# Fitting a helical minibinder to azurin

The target is azurin: ACDVSIEGNDSMQFNTKSIVVDKTCKEFTINLKHTGKLPKAAMGHNVVVSKKSDESAVATDGMKAGLNNDYVKAGDERVIAHTSVIGGGETDSVTFDVSKLKEGEDYAFFCSFPGHWSIMKGTIELGS

The starting design is a 64-residue minibinder: DEKIIESIKKTYESQLEALVEVNDKEAFEVFKEVIEEMMKYIKKYPKYYKKFKKLIKKYKKKFQ

This is the structural model for those sequences.
């Protein structure tokens, strides 16, 4: 399939650590659901995709960009895709071109909400 | 609910120590606002409310 469903909760956990993108997909969709009850200002979640080597810098710059920018620095070219920040009970989705994932490069997905990315993170890679 | 709050507290402590390690005052101020927002939702747990308040004070001194 050319999509994945990911859940984030009030304990700062994603329900998966690995996303595998089928090489035959032209586009890939990440569907995020917040299964908790806390509002986005206190326990918001998003999914941000970047190179693994860029994760810390993207997250740190995003933290400073604020909630109104979904905790992603405006115009951040290191970001391949990101959802909005959502709160408990909400959902959001993002679709990106699979060609943005290059062979031989390590990619990550993570939540850039302040304090979350050390726990809410995983790998995203091309499969067969 | 208290298990969730305790887990959040532990995560906040770890993140605050990381911010002290890199001495990023701006990131601390953003994170402080997040913790203060969380405090609004845990008022019925005064033990944790006080703990979060003390946590902010402790780390604020480390960036002066």
């Amino acid at each position: 399939a050319c999509d994945v469903s990911i859940e984030g909760n009030d304990s700062m956990q994603f329900n998966t650590k690995s996303i595998v993108v089928d090489k035959t997909c032209k586009e890939f969709t990440i569907n995020l659901k917040h299964t908790g009850k806390l509002p986005k200002a206190a326990m918001g979640h998003n999914v941000v995709v970047s190179k693994k080597s860029d994760e810390s810098a993207v997250a740190t710059d995003g933290m400073k960009a604020g909630l109104n920018n979904d905790y992603v620095k405006a115009g951040d070219e290191r970001v391949i895709a990101h959802t909005s920040v959502i709160g408990g009970g909400e959902t959001d989705s993002v679709t990106f071109d699979v060609s943005k994932l290059k062979e031989g490069e390590d990619y990550a997905f993570f939540c850039s909400f302040p304090g979350h990315w050390s726990i809410m993170k995983g790998t995203i890679e091309l499969g067969s | 609910d208290e298990k969730i709050i305790e887990s959040i507290k532990k995560t906040y402590e770890s993140q605050l120590e990381a911010l002290v390690e890199v001495n990023d005052k701006e990131a601390f101020e953003v994170f402080k606002e997040v913790i203060e927002e969380m405090m609004k939702y845990i008022k019925k747990y005064p033990k944790y409310y006080k703990k979060f308040k003390k946590l902010i004070k402790k780390y604020k001194k480390k960036f002066q």

The site on azurin is built mostly from loops. Its centre is a nonpolar patch that includes M12, M43, F113, P114, G115 and I119. Azurin's L38, P39, A41 and A42 form one flank, and a helical stretch carrying T60, M63 and K64 forms another.

In the starting binder, helix 1 lays I8, T11 and Y12 against azurin's M12. Helix 2 runs from azurin's K64, across P114, to L38, and the loop between these helices also reaches K64.

Every structure here is computed, and every verdict on binding comes from a prediction about the interface, with nothing measured. Each round mutates the parent, meaning the best design so far, and is compared with it.

## Helix 2 and the start of helix 1

What happens when E37Y puts an aromatic ring on the binder's helix 2? The design ranks lower, and the parent stays. The glutamate lies against azurin's A41 and A42, whereas the tyrosine reaches only A41, and the binder's neighbouring M38 loses touch with azurin's M43. Glutamate has a flexible carbon stem that can rest on alanines, and a rigid ring may fit this flank less closely.

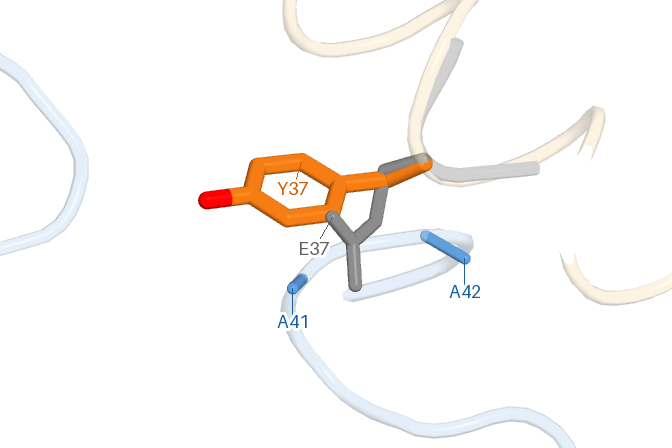
E37Y beside azurin's A41 and A42, with the old side chain in gray, the new one in orange and the target's residues in blue. Only one of the repeated predictions is pictured each time, with dashes for its possible hydrogen bonds; the description keeps to bonds found in a majority of the models.

What about I4L on helix 1 together with V34I on helix 2? The modelled interaction gets weaker. Binder residue 4 still meets azurin's D10, and residue 34 still meets azurin's F113 and P114, although the binder's Y41 comes away from the target's A42. So small a change does not clearly explain the result, and neither mutation can be blamed alone.

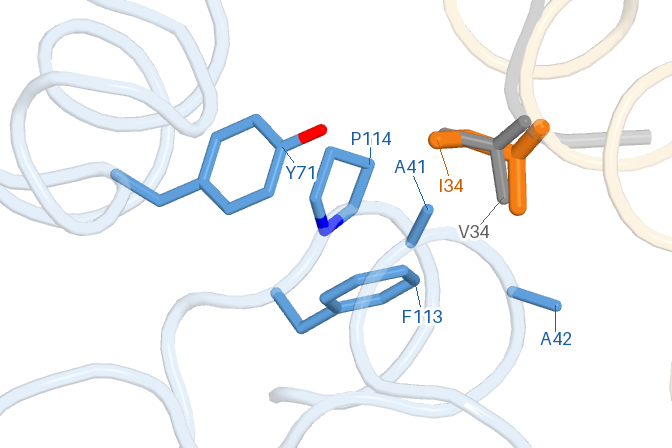
V34I among azurin's A41, A42, Y71, F113 and P114.

How does V34L fare on its own? It ranks below the parent. Valine sits against azurin's F113 and P114, but with leucine the binder cannot be placed reliably. Leucine and isoleucine are each one carbon larger than valine, so a possible reading is that the space beside these rings suits a compact side chain.

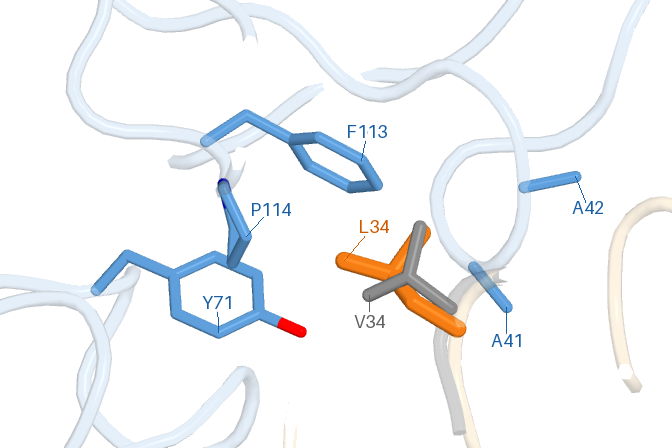
V34L with azurin's F113 and P114, along with A41, A42 and Y71.

## The connecting loop and nearby polar residues

Suppose D24Q in the loop and E26Q early in helix 2 turn two acids into amides: what follows? The predicted interaction weakens. In the parent, D24 forms a salt bridge with azurin's K64 and E26 lies against the same lysine. The mutant has no dependable pose. Glutamine can hydrogen-bond but has no charge to offer a lysine, which is a plausible cause, though this round cannot separate the two mutations.

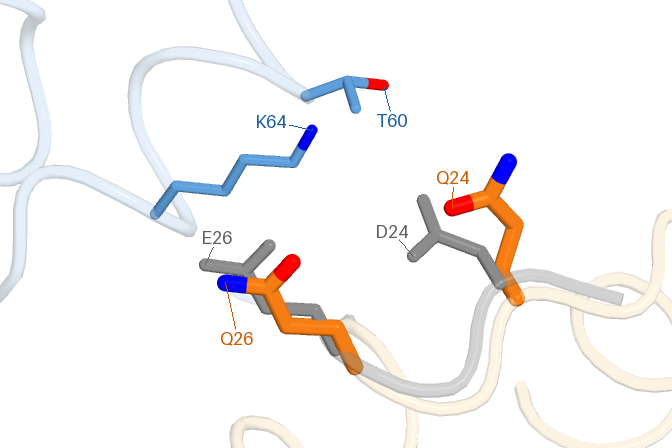
D24Q and E26Q near azurin's T60 and K64.

What does trimming helix 1 with Q15A do? The ranking hardly moves, and the parent is kept. Glutamine rests on azurin's G115 and hydrogen-bonds to S118, while alanine only grazes G115. That hydrogen bond appears to be worth little, as often happens when water can satisfy the same groups.

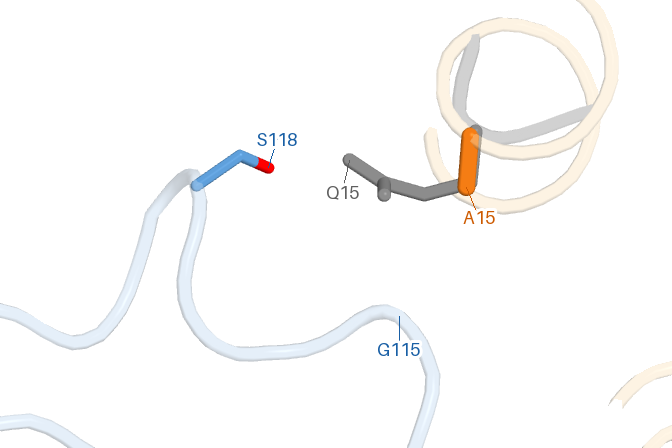
Q15A beside azurin's G115 and S118.

And if the loop alone changes, through D24N? This design ranks lower. The parent's salt bridge to azurin's K64 is no longer possible, and the prediction settles on no trustworthy arrangement. Asparagine is nearly the same size and shape as aspartate, so the negative charge is probably what matters at binder position 24.

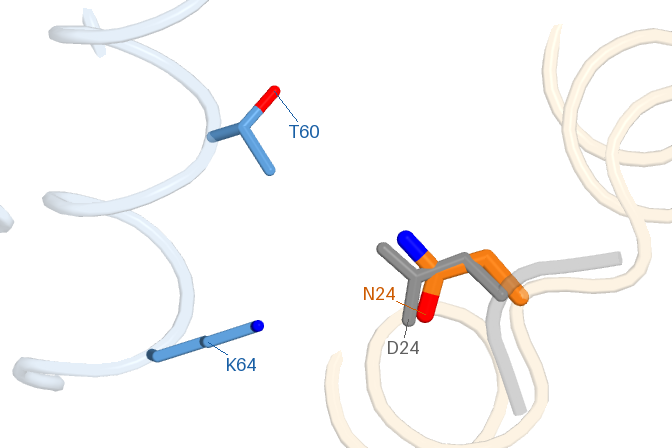
D24N near azurin's T60 and K64.

## Along the binder's helices

Where does I4V on helix 1, paired with E37P on helix 2, leave the design? It falls below the parent. There, I4 touches azurin's D10 and E37 covers azurin's A41 and A42, but the mutant's placement is too uncertain for its contacts to be read. Proline lacks the backbone NH that a helix uses for hydrogen bonding, which makes it a natural suspect, although I4V may contribute.

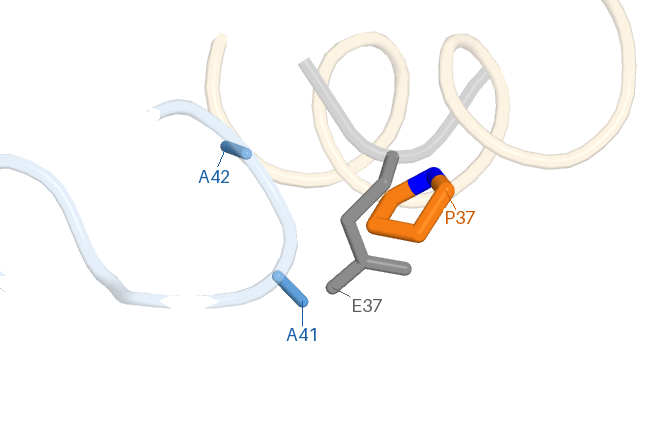
E37P beside azurin's A41 and A42.

What if E37G removes that side chain altogether? The modelled interaction becomes far weaker, and no convincing pose emerges. Glycine has no side chain to lay on azurin's A41 and A42, and its flexibility tends to loosen helices. Taken with tyrosine and proline, it suggests that binder position 37 needs to support the helix as well as fit the alanines.

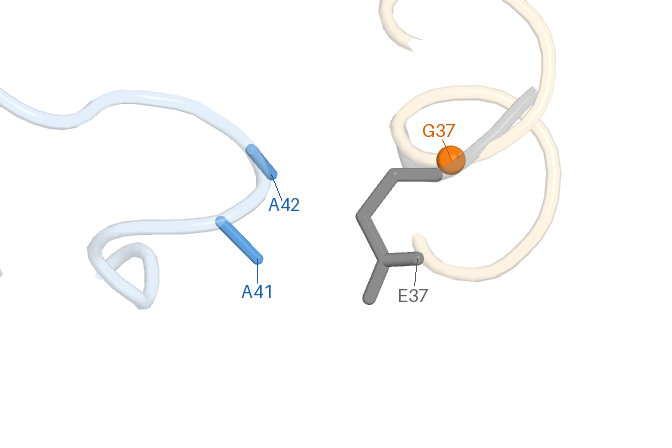
E37G with azurin's A41 and A42.

How does the interface respond to V30F, earlier in helix 2? The design ranks lower, so the starting sequence is still the parent. Valine nestles against azurin's M63, whereas the phenylalanine variant has no well-defined position on the target. Both side chains are nonpolar, so the ring's bulk is the likely difficulty.

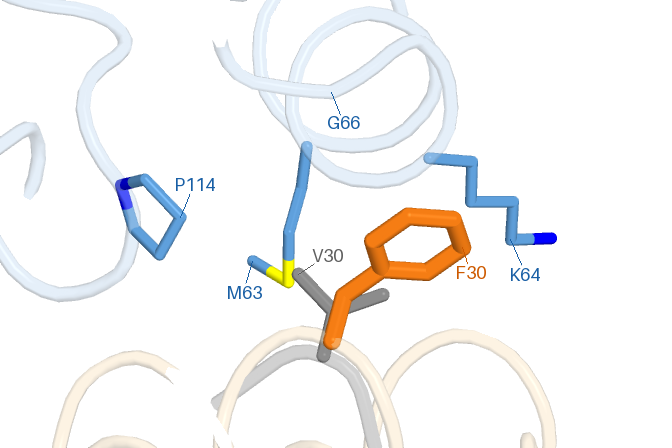
V30F among azurin's M63, K64, G66 and P114.

## The nonpolar patch and its rim

What comes of combining A18R on helix 1 with F31L on helix 2? The modelled interaction gets stronger, and both mutations pass into a new parent. The binder's A18 has no lasting contact with azurin, while R18 just brushes the target's S56. Its F31 covers azurin's P114 and G115, while L31 keeps only P114, which the binder's V30 now reaches too. The smaller leucine may let helix 2 settle around that proline, but the credit cannot be divided between the mutations.

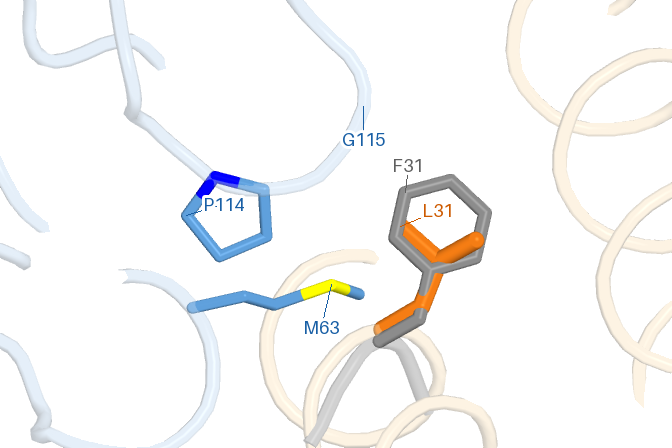
F31L beside azurin's M63, P114 and G115.

How about M38Y, further along helix 2? The design ranks far higher and becomes the parent. Methionine touches azurin's L38, A42 and M43. Tyrosine keeps L38 and M43 but gives up A42, and the binder's I8 also parts from the target's M43. These contacts do not explain so large a gain. Perhaps a broad, rigid ring fits the leucine and methionine more snugly than a flexible chain does.

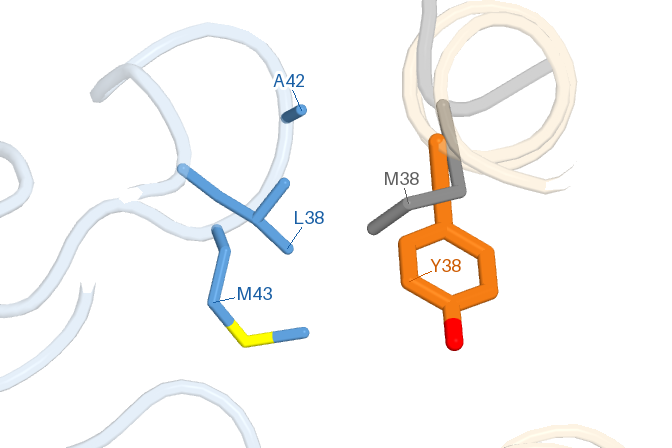
The binder's M38Y with azurin's L38, A42 and M43.

What changes when Q15E gives helix 1 an acid in place of an amide? The predicted interaction strengthens, and the mutation is carried forward. In this parent, Q15 rests on azurin's G115 without its earlier hydrogen bond to S118. Glutamate keeps G115 and adds a hydrogen bond to azurin's W117.

The neighbours respond as well: the binder's Y12 reaches the target's G115, and its R18 now hydrogen-bonds to azurin's T60 and lies against W117. A carboxylate is a good hydrogen-bond acceptor and may also help orient an arginine one turn away, so the benefit is plausibly spread along helix 1.

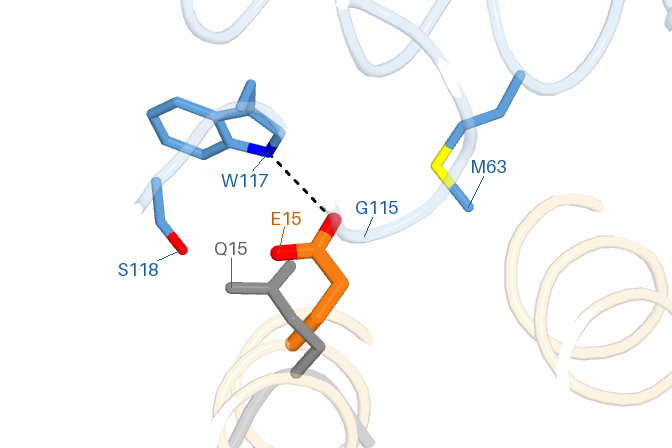
Q15E among azurin's M63, G115, W117 and S118.

What if E15R and Y41R place an arginine on each of these helices? The design ranks far lower and is set aside. In the parent, E15 engages azurin's G115 and W117, and Y41 covers azurin's L38, P39 and A42. Neither arginine holds a steady contact, and the binder shifts on the target. Its Y12 leaves azurin's G115, and its R18 lets go of T60 and W117. Reversing the charge at position 15 could be responsible, as could presenting a charge to the nonpolar flank, or both together.

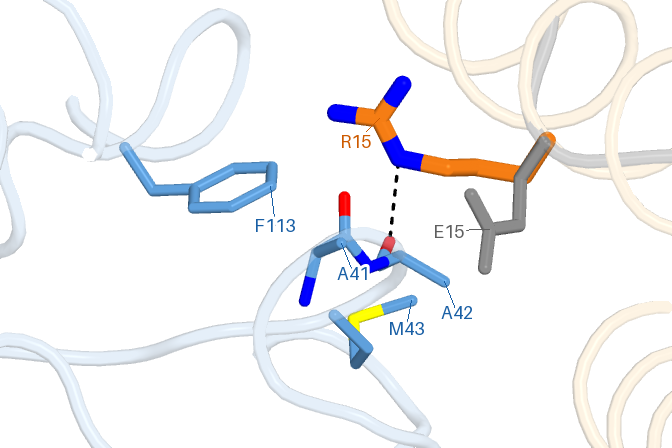
E15R, with the old binder laid onto the new pose, near azurin's A41, A42, M43 and F113.

## The edges of the interface

How does Y41H, a change of ring on helix 2, compare? It ranks about level with the parent, which keeps its tyrosine. Histidine still lies on azurin's L38 and P39 but does not reach A42. A ring over the leucine and proline seems sufficient, with the alanine contact adding little.

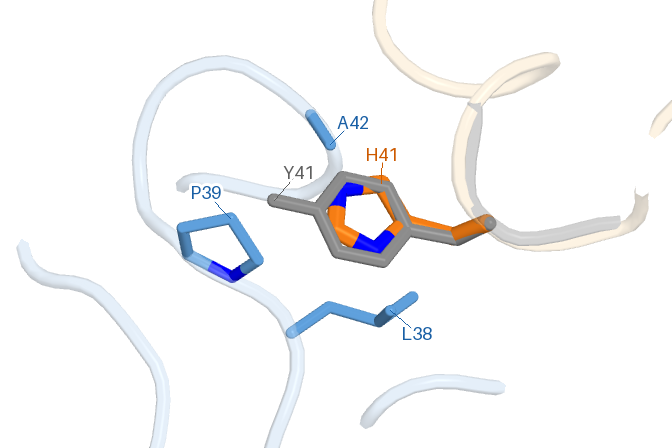
The binder's Y41H beside azurin's L38, P39 and A42.

What does I4T do near the start of helix 1? The modelled interaction is essentially unchanged, and I4 stays. In the current parent, isoleucine touches azurin's S11, and threonine does the same. This peripheral position faces a polar residue and apparently has no need of a large nonpolar side chain.

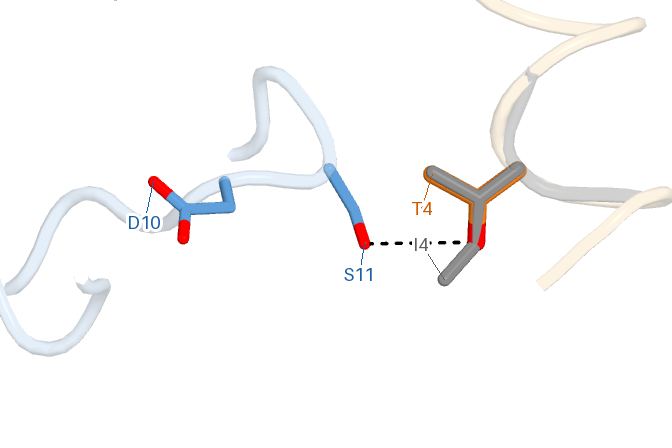
I4T near azurin's D10 and S11.

What follows when S7R and E21K add positive charge to helix 1? The design ranks much as the parent does, and neither mutation is kept. Serine has no regular partner on azurin, whereas arginine hydrogen-bonds to the backbone of the target's S11 and leans on its Q13. Binder residue 21 makes no lasting contact in either form. The new contacts may only repay the cost of ordering a long side chain, though opposing effects of the two mutations cannot be excluded.

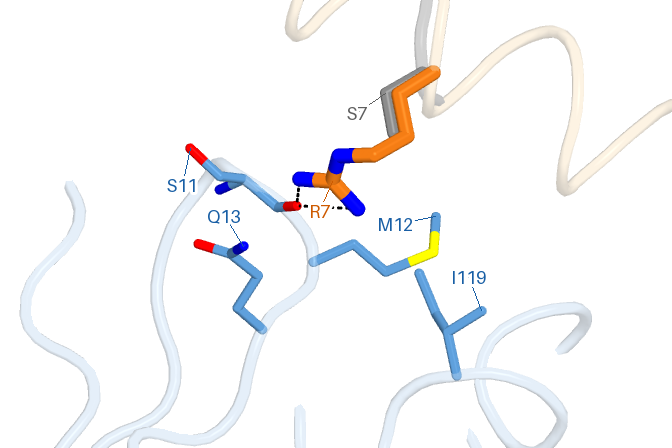
S7R among azurin's S11, M12, Q13 and I119.

## The contact face of helix 2

Where does L31M, with its unbranched side chain, rank? It comes out about even, so leucine stays. Leucine touches azurin's P114, and methionine extends to M63 and G115 as well. Meanwhile the binder's Y12 loses the target's G115, and its E15 loses the hydrogen bond to W117. Gains on helix 2 appear to be offset by losses on helix 1.

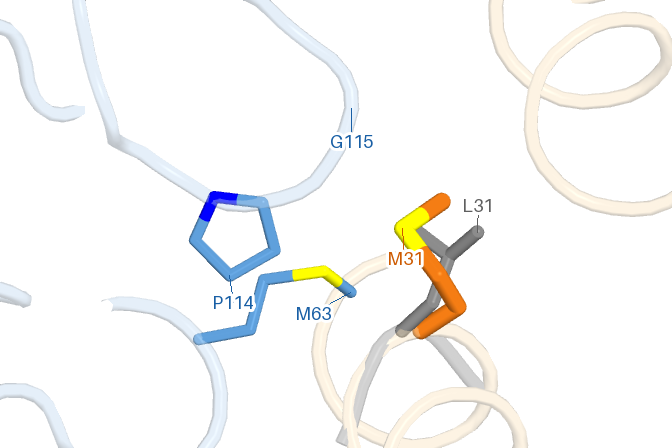
L31M with azurin's M63, P114 and G115.

And what of Y38V, which exchanges a ring for a short branched side chain? The modelled interaction gets weaker, and the parent keeps Y38. Tyrosine spans azurin's L38 and M43, while valine meets only A42, and the binder's Y12 again comes off the target's G115. Comparing valine, methionine and tyrosine suggests that this position needs the reach to meet azurin's L38 and M43, and benefits further from a ring's shape.

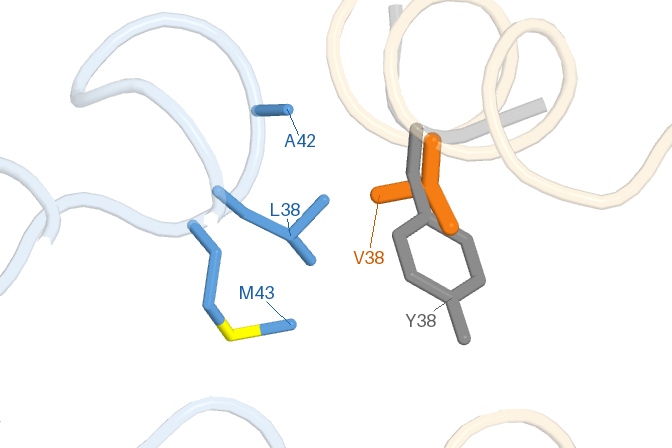
The binder's Y38V beside azurin's L38, A42 and M43.

## The whole interface

The best design overall carries Q15E, A18R, F31L and M38Y: DEKIIESIKKTYESELERLVEVNDKEAFEVLKEVIEEYMKYIKKYPKYYKKFKKLIKKYKKKFQ

It ranks far higher than the starting design, and its interface is predicted with confidence.

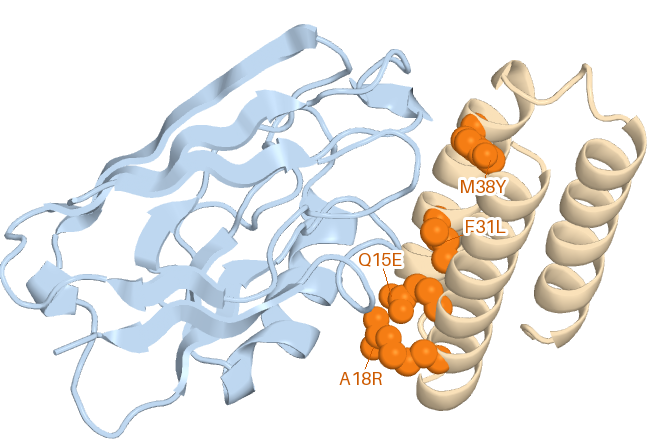
The whole final complex, with azurin in pale blue, the binder in pale orange and the side chains that differ from the start as orange spheres.

So what does azurin want from a binder? The predictions favor a nonpolar face whose side chains are sized to each part of the patch. On helix 2, that means compact valines at 30 and 34 and a leucine or methionine at 31, gathered around azurin's P114. Tyrosine at 38, over the target's L38 and M43, brings the largest predicted gain, and either tyrosine or histidine serves at 41. On helix 1, I8, T11 and Y12 cover azurin's M12, though no round tests them directly.

At the rim, the predictions favor matched polar groups. The binder's D24 supplies a negative charge to azurin's K64, with E26 alongside. Its E15 hydrogen-bonds to the target's W117, and its R18 reaches the target's T60 and W117. Binder positions 4, 7 and 21 look more permissive.

The predictions argue against enlarging the binder's valines at 30 and 34, neutralising D24, shortening residue 38, or replacing E37 with glycine, proline or tyrosine. They also strongly disfavor arginines at 15 and 41 together. On this surface, extra contacts do not guarantee a higher rank, and shape, helix support and well-placed charge appear to matter more.